Fitting a helical minibinder to a Bet v I family protein

An oily surface bordered by polar groups sets a binder two chemical tasks: cover the hydrocarbon closely, and avoid cutting off charges and amides from water without offering them a partner. The target here, a Bet v I/Major latex protein domain-containing protein from Asteraceae, presents that mixture across its helices, strands and loops. Every structure and binding effect described below comes from computation, not experiment.

Target sequence: MANVSSWELEIKSSIAASKVFNEFILKFFEFLAQNVIPKEFGITFTTLEGDGGVGSIKLMSFLDDQFPSVKYKVKGIDLENFTYNLAMIKEENGNEYESTLSEMKVISSTDGGCVFKQKNIDFEAISEDEIETQKEQLAQYFEVFEAIVIQEDSTDS

Starting binder, a 64-residue miniprotein: MIIFNFFPDDEEELIRMQLFILKMILYILLKIAWGSDNDDLIEKLFEKLEKRADKRIKKIKKEK

Co-folded model of the target and the binder:
Amino acid sequence: MANVSSWELEIKSSIAASKVFNEFILKFFEFLAQNVIPKEFGITFTTLEGDGGVGSIKLMSFLDDQFPSVKYKVKGIDLENFTYNLAMIKEENGNEYESTLSEMKVISSTDGGCVFKQKNIDFEAISEDEIETQKEQLAQYFEVFEAIVIQEDSTDS
Amino acid sequence: MIIFNFFPDDEEELIRMQLFILKMILYILLKIAWGSDNDDLIEKLFEKLEKRADKRIKKIKKEK
Repeated sequence: MANVSSWELEIKSSIAASKVFNEFILKFFEFLAQNVIPKEFGITFTTLEGDGGVGSIKLMSFLDDQFPSVKYKVKGIDLENFTYNLAMIKEENGNEYESTLSEMKVISSTDGGCVFKQKNIDFEAISEDEIETQKEQLAQYFEVFEAIVIQEDSTDS
Repeated sequence: MIIFNFFPDDEEELIRMQLFILKMILYILLKIAWGSDNDDLIEKLFEKLEKRADKRIKKIKKEK
């Protein structure tokens, strides 16, 4: 496939695998809505179909109609092995298609932490510079999540 | 070492931190979802979010 791009990222963390899977991956949008997004910012999250399980369609909307919404579909969940797969959905001339597949996995480490893994497959080729930017931003976001979890543990003494 | 006050008590600092985190997260999502040809649209969204944050901060300062 000449027009396919992919990238992978692995991050080692001291946070337990179940916490990363449940809070960083499964509850990603609840986390954003509760901790990061003031209501004045006009960003909303809607489940269009399903209950959050496989086959569910989710939507993120911004401010007003000049900004396209982001739609995605839950492609896979394995609660025992900590995997979660999403597809970004684009619409072109009334036809929907899956433009990007994100495959996420969390693996427990013997020391009590974990390794977070993500693989992205883009069916519309992207440049190496964009790949590196996406990887850097995901890593930075993961660091923010870690800092929040660590601060919560410190204040709950 | 880990920052103990990641979410600061000061409302202005909190709003600025939330905006920073939000822009970082949205940049990844929107580059994937909107594609590389829409950097101008991403920047326009970020400008509007910054203006909303600035309005909120001004309200907080006036109420003091």

The binder's first helix lies along target residues including Phe28, Val36 and Tyr141. Its second helix covers the target's loop residues Phe41 and Phe67, and its N-terminal loop reaches target Val144 and Ile148. Each design modifies the working design, the best so far, and is compared with it.

F6M/K44R leaves predicted binding about the same. In the binder's N-terminal loop, Met6 keeps the phenylalanine's contacts with target Val144, Ala147 and Ile148, suggesting that an aromatic ring is optional. On the second helix, Arg44 still rests against target Phe67 but loses the lysine's hydrogen bond to Gln66. Neither substitution is kept.

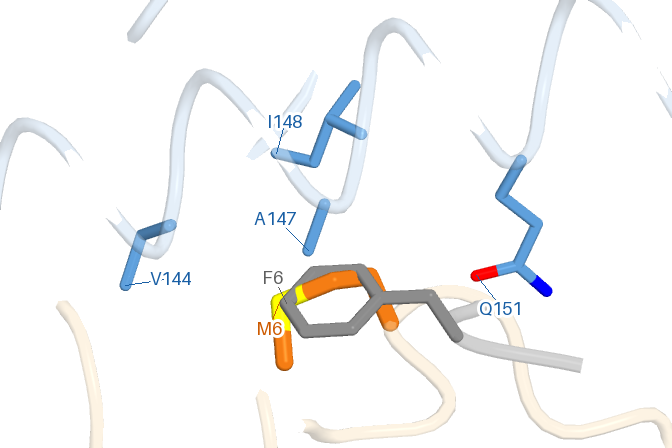
F6M beside target Val144, Ala147, Ile148 and Gln151, with the old side chain in gray, the new one in orange and target residues in blue. Each close-up shows one of several predicted models, with close polar atoms joined by dashes; the discussion ignores those that don't recur across predictions.

With F7M/L19Q/I25E, computed binding drops sharply, and no reliable pose emerges. The original residues touch target Ile148, Phe41 and the Phe28/Leu32/Tyr141 cluster, respectively. Putting a carboxylate into that cluster is a plausible cause, though the other substitutions may contribute.

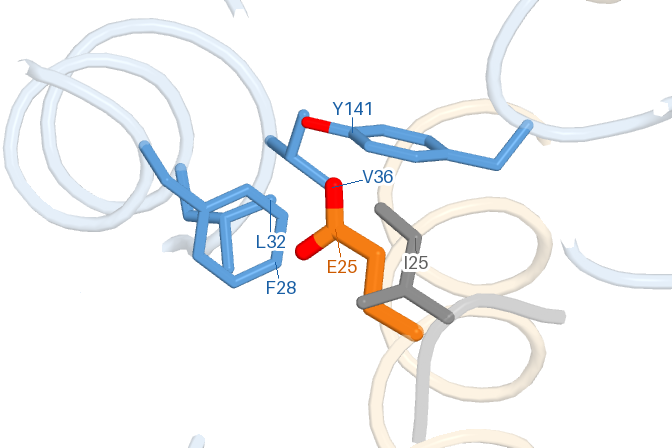
I25E laid onto the earlier design's pose, with target Phe28, Leu32, Val36 and Tyr141.

F4A/L45D/A53P is predicted to bind far worse, and its position on the target is uncertain. Binder Phe4 originally hydrogen-bonds to target Gln151 through its backbone, which alanine could also do. The second-helix changes look more damaging: aspartate brings charge to where Leu45 met target Phe62 and Phe67, and proline may distort the helix beside target Phe41.

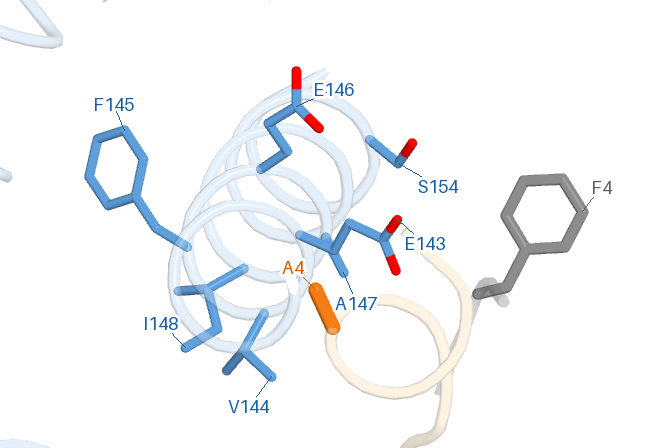
F4A laid onto the earlier design's pose, near target Glu143, Val144, Ala147 and Ile148.

F6Y/L41V/L45Y also gives a large predicted loss, with no trustworthy pose. Tyr6 adds a hydroxyl where the binder met target Val144 and Ile148. Valine shortens the side chain that reached target Phe67 and Pro68, while Tyr45 may be too bulky for the space beside target Phe62.

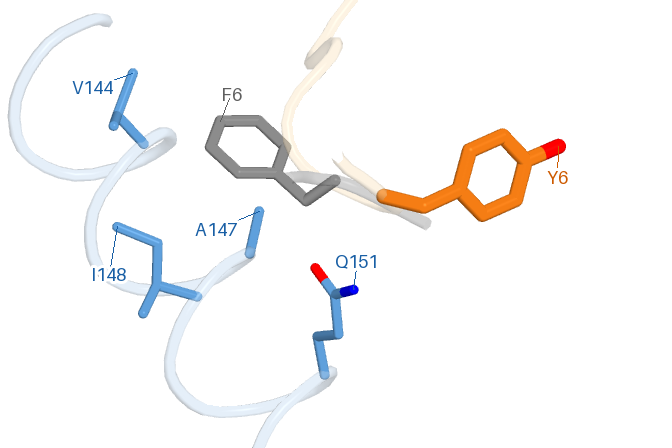
F6Y with target Val144, Ala147, Ile148 and Gln151.

L22Y/L45F underperforms in silico and cannot be placed with confidence. Binder Leu22 had nestled among target Ile37, Phe41 and Ile43, and Leu45 against Phe62 and Phe67. Both replacements are aromatic and largely nonpolar, so shape may be the difficulty. The starting sequence remains the working design.

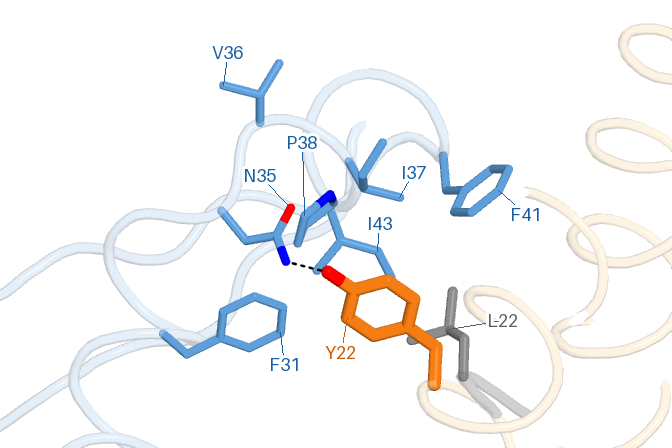
L22Y with target Val36, Ile37, Pro38, Phe41 and Ile43.

F6P/I28L makes little difference to computed binding and is not adopted. Pro6 touches target Ala147 and Ile148 but gives up Val144 and Gln151. On the first helix, Leu28 retains target Gln137 and Leu138 and adds Gln134. Both positions appear to tolerate some reshaping.

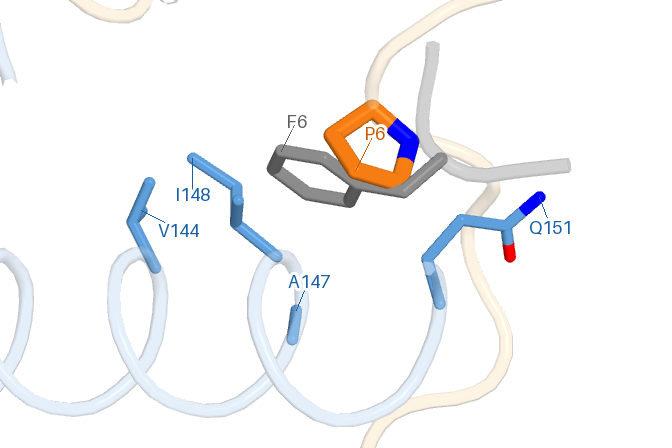
F6P with target Val144, Ala147, Ile148 and Gln151.

I21V/I32Q brings a large predicted gain. Both positions are on the binder's first helix. The smaller Val21 keeps target Val36 and Val144 and adds Tyr141, while Gln32 keeps target Met88 and lets go of Thr100. Binder Tyr27 also gains a hydrogen bond to target Glu130. Valine may let the helix settle more closely, and an amide may suit the partly polar surroundings of position 32, but their effects cannot be separated. This becomes the working design.

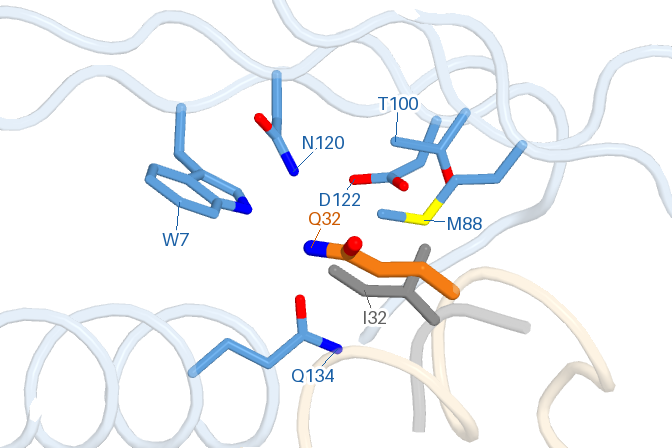
I32Q with target Trp7, Met88, Thr100, Asn120, Asp122 and Gln134.

Computed binding goes down with Q18K/L49I. Binder Gln18 hydrogen-bonds to the backbone of target Asn35 and touches Val36 and Pro38, whereas lysine keeps only Val36. On the second helix, Ile49 holds target Phe41 but loses Ile43 and Leu63, perhaps because its branch sits closer to the backbone than leucine's.

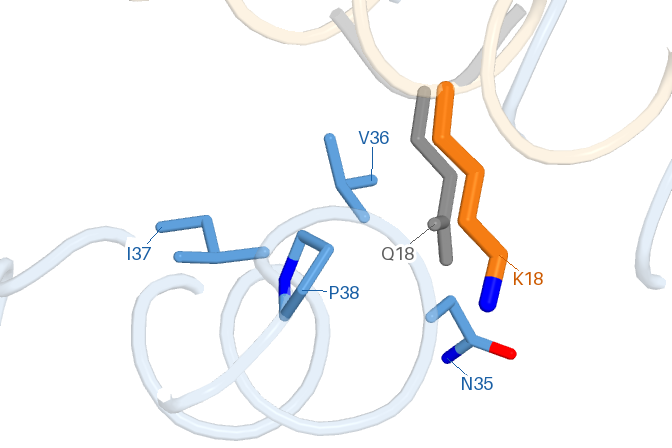
Q18K with target Asn35, Val36, Ile37 and Pro38.

M24L/L26N is predicted to bind much worse. On the first helix, Leu24 keeps target Gln137 and Gln140 but misses Tyr141, which methionine reached. Binder Leu26 had rested on target Phe62, while asparagine only grazes Ile43, Met60 and Phe62. An amide is probably a poor match for these oily neighbors.

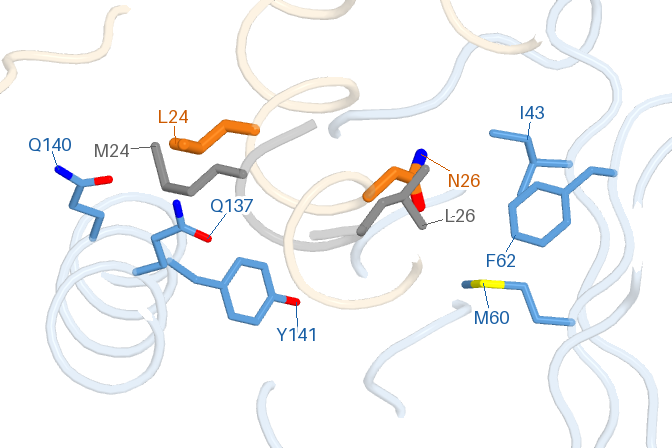
M24L and L26N with target Ile43, Met60, Phe62, Gln137, Gln140 and Tyr141.

A33P/L41F/K44M underperforms by a wide margin in silico. Pro33 loses alanine's contact with target Val70, merely brushes Lys90 and may disturb the end of the first helix. The binder's new Phe41 adds target Val70 to Phe67 and Pro68, and Met44 stays on Phe67. Since these two preserve their packing, proline is the likeliest suspect.

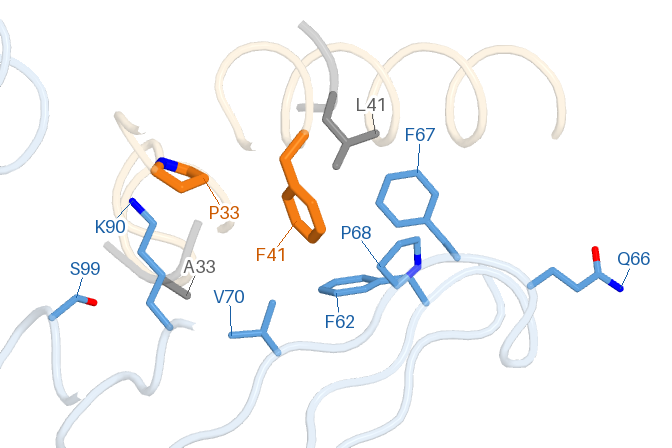
L41F and A33P with target Phe62, Phe67, Pro68, Val70 and Lys90.

V21D/L22M/R52P produces a steep predicted loss. Asp21 scarcely reaches target Val36 and leaves Tyr141 and Val144, as might be expected of a charge on a nonpolar patch. Met22 keeps target Ile37 and Phe41 but loses Val36 and Ile43. Pro52 loses arginine's contact with target Leu63 and may kink the second helix.

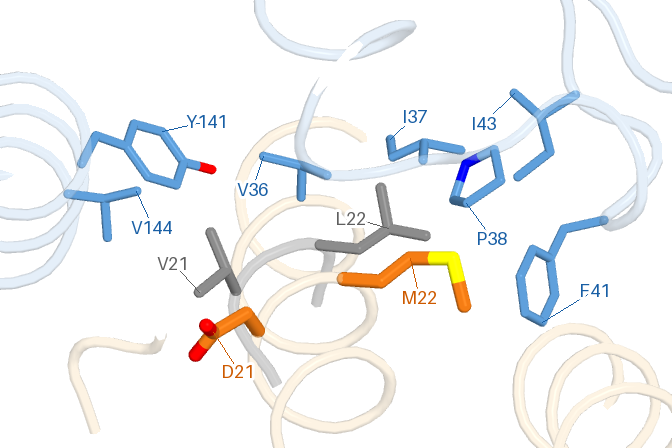
L22M and V21D with target Val36, Ile37, Phe41, Ile43, Tyr141 and Val144.

F6L/I25L/K48E is predicted to bind worse. Leu6 retains only target Val144, while Leu25 adds target Leu32 to Phe28 and Tyr141. Glu48 still lies against target Leu63 and Phe67, but the lysine's salt bridge to Asp64 is gone. Placing one acid near another may account for part of the loss.

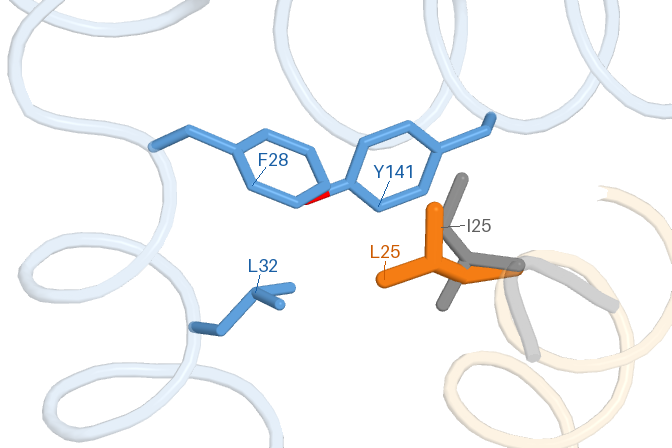
I25L with target Phe28, Leu32 and Tyr141.

Computed binding falls a long way with F7E/L22W. Binder Phe7 had touched target Gln151 and Glu152, and glutamate finds no lasting partner. Trp22 reaches target Leu32 and Phe45 but abandons Val36 and Phe41, and binder Gln18 loses its contacts too. The large ring may be displacing this stretch of helix.

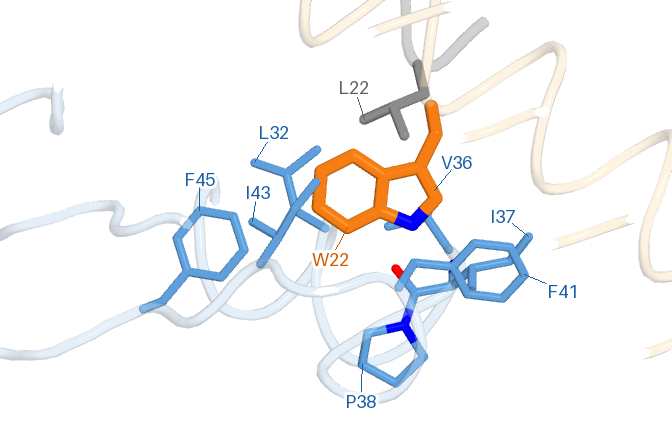
L22W with target Leu32, Val36, Ile37, Phe41, Ile43 and Phe45.

L26I/L45A gives a large predicted loss. Ile26 still meets target Phe62, so its own contacts explain little. Ala45 keeps only target Phe67, where leucine also covered Phe62 and Leu63. Together with the earlier charged and aromatic replacements, this suggests that position 45 needs a medium-sized aliphatic side chain.

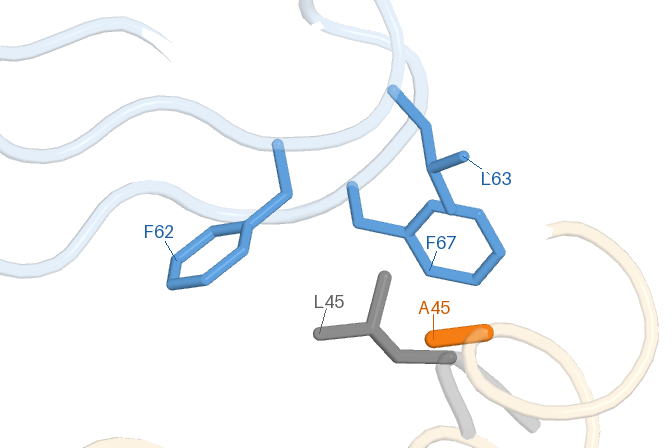
L45A with target Phe62, Leu63 and Phe67.

K48Y/A53F underperforms the working design in silico. Tyr48 preserves packing against target Leu63 and Phe67 but cannot form the salt bridge to Asp64. Phe53 adds target Pro38 to alanine's contact with Phe41. Both replacements of binder Lys48 accompany losses, which hints that its charge helps.

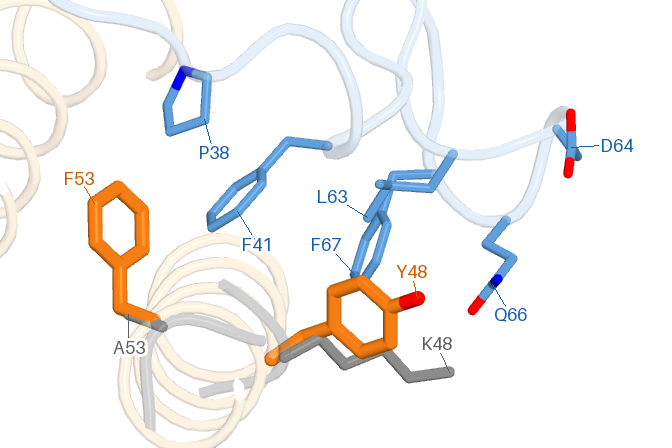
K48Y and A53F with target Pro38, Phe41, Leu63, Asp64 and Phe67.

I25L/L26A/G35F is predicted to bind far worse, with no dependable pose. Leu25 alters the shape facing target Phe28 and Tyr141, and alanine removes most of the side chain that met target Phe62. Phenylalanine replaces a loop glycine that lay just within reach of target Lys90, possibly straining the turn between the binder's helices.

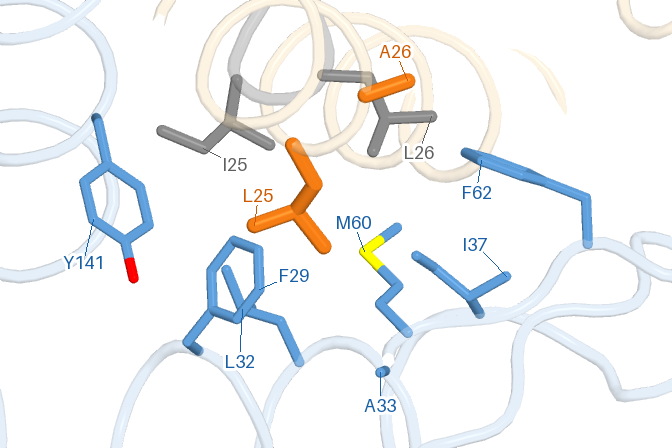
I25L and L26A with target Leu32, Ile37, Met60, Phe62 and Tyr141.

With L26N/I28S/D37H, computed binding goes down substantially. Asn26 leaves target Phe62 and only skims Met60 and Tyr141. Ser28 gains hydrogen bonds to target Glu130 and Gln137 but loses Leu138, while loop position 37 has no stable target contact before or after. The new polar bonds apparently cannot make up for the lost nonpolar packing.

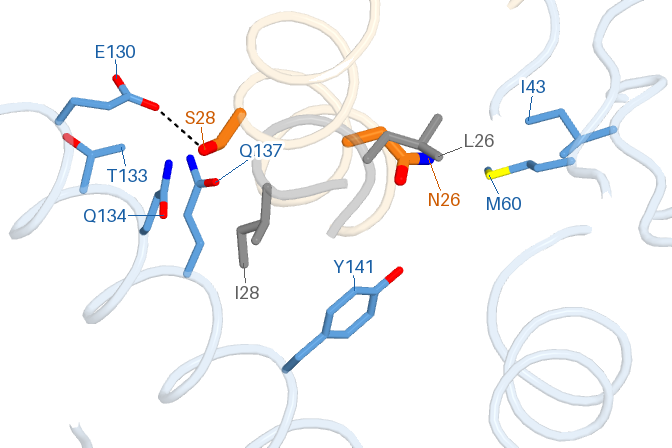
I28S and L26N with target Ile43, Met60, Glu130, Gln137 and Tyr141.

F7A/M24K/L30W leaves predicted binding essentially level. Ala7 retains just a faint contact with target Gln151. Lys24 gives up target Tyr141 but hydrogen-bonds to Gln137 and Gln140, and Trp30 adds target Pro68 to leucine's contact with Phe62. These positions may be permissive, or their effects may cancel. The working design still carries only I21V/I32Q.

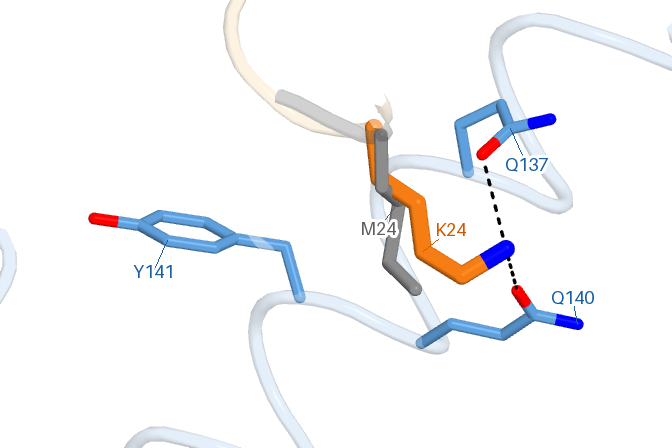
M24K with target Gln137, Gln140 and Tyr141.

M1S/Y27R/L29I outperforms the working design in silico and replaces it. On the first helix, Arg27 turns tyrosine's hydrogen bond with target Glu130 into a salt bridge and also hydrogen-bonds to Gln137. Ile29 shifts from target Met60 to Val70, and Ser1 grazes target Glu143, where methionine had no steady contact. The charge pairing is an appealing explanation, although no design tests it alone.

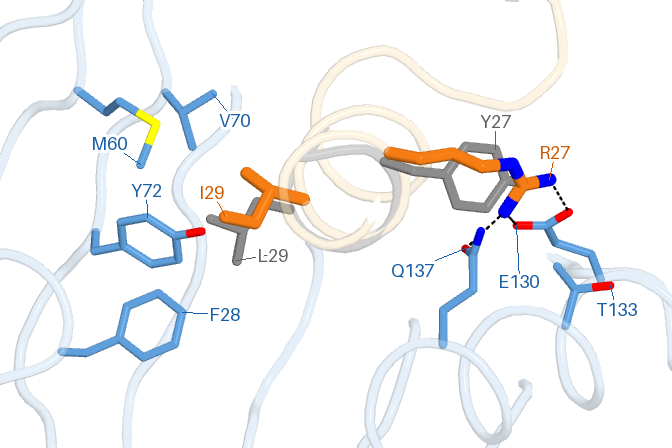
Y27R and L29I with target Phe28, Met60, Val70, Tyr72, Glu130, Thr133 and Gln137.

The best design overall carries M1S/I21V/Y27R/L29I/I32Q. It is predicted to bind far better than the start, with a confidently modelled interface in which binder Gln32 also hydrogen-bonds to target Gln134.

Final sequence: SIIFNFFPDDEEELIRMQLFVLKMILRIILKQAWGSDNDDLIEKLFEKLEKRADKRIKKIKKEK

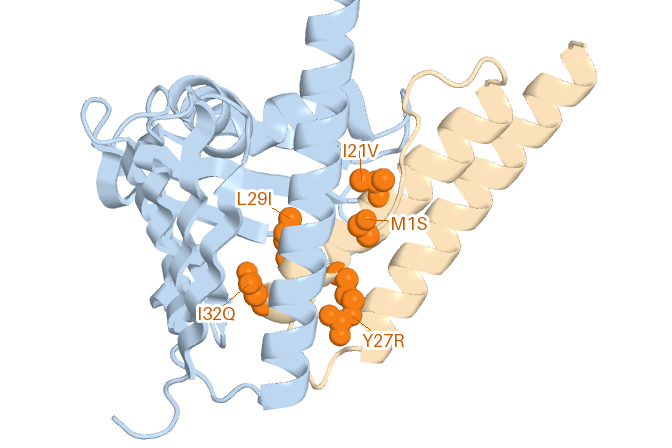
The final complex, with the target in pale blue, the binder in pale orange and side chains that differ from the start as orange spheres.

For this target, the predictions favor a closely fitted aliphatic core. On the binder's first helix, that means Val21 against target Val36, Tyr141 and Val144, Leu22 among target Ile37, Phe41 and Ile43, Ile25 against target Phe28, and Leu26 on target Phe62. On the second, Leu45 and Leu49 cover the target's Phe62, Phe67 and Phe41. Binder Trp34 also spans target Phe62, Phe67 and Pro68, though it is never varied.

Around that core, the predictions favor polar side chains with partners: binder Arg27 by target Glu130, Gln32 by target Gln134, Gln18 by the target's Asn35 backbone, and probably Lys48 near target Asp64. Binder positions 6, 7, 24 and 44 appear more forgiving. The substitutions to avoid, judging from designs that change several residues together, are acids at binder positions 21, 25 and 45, aromatic rings at 22 and 45, small or polar residues at 26 and 45, and proline within either helix.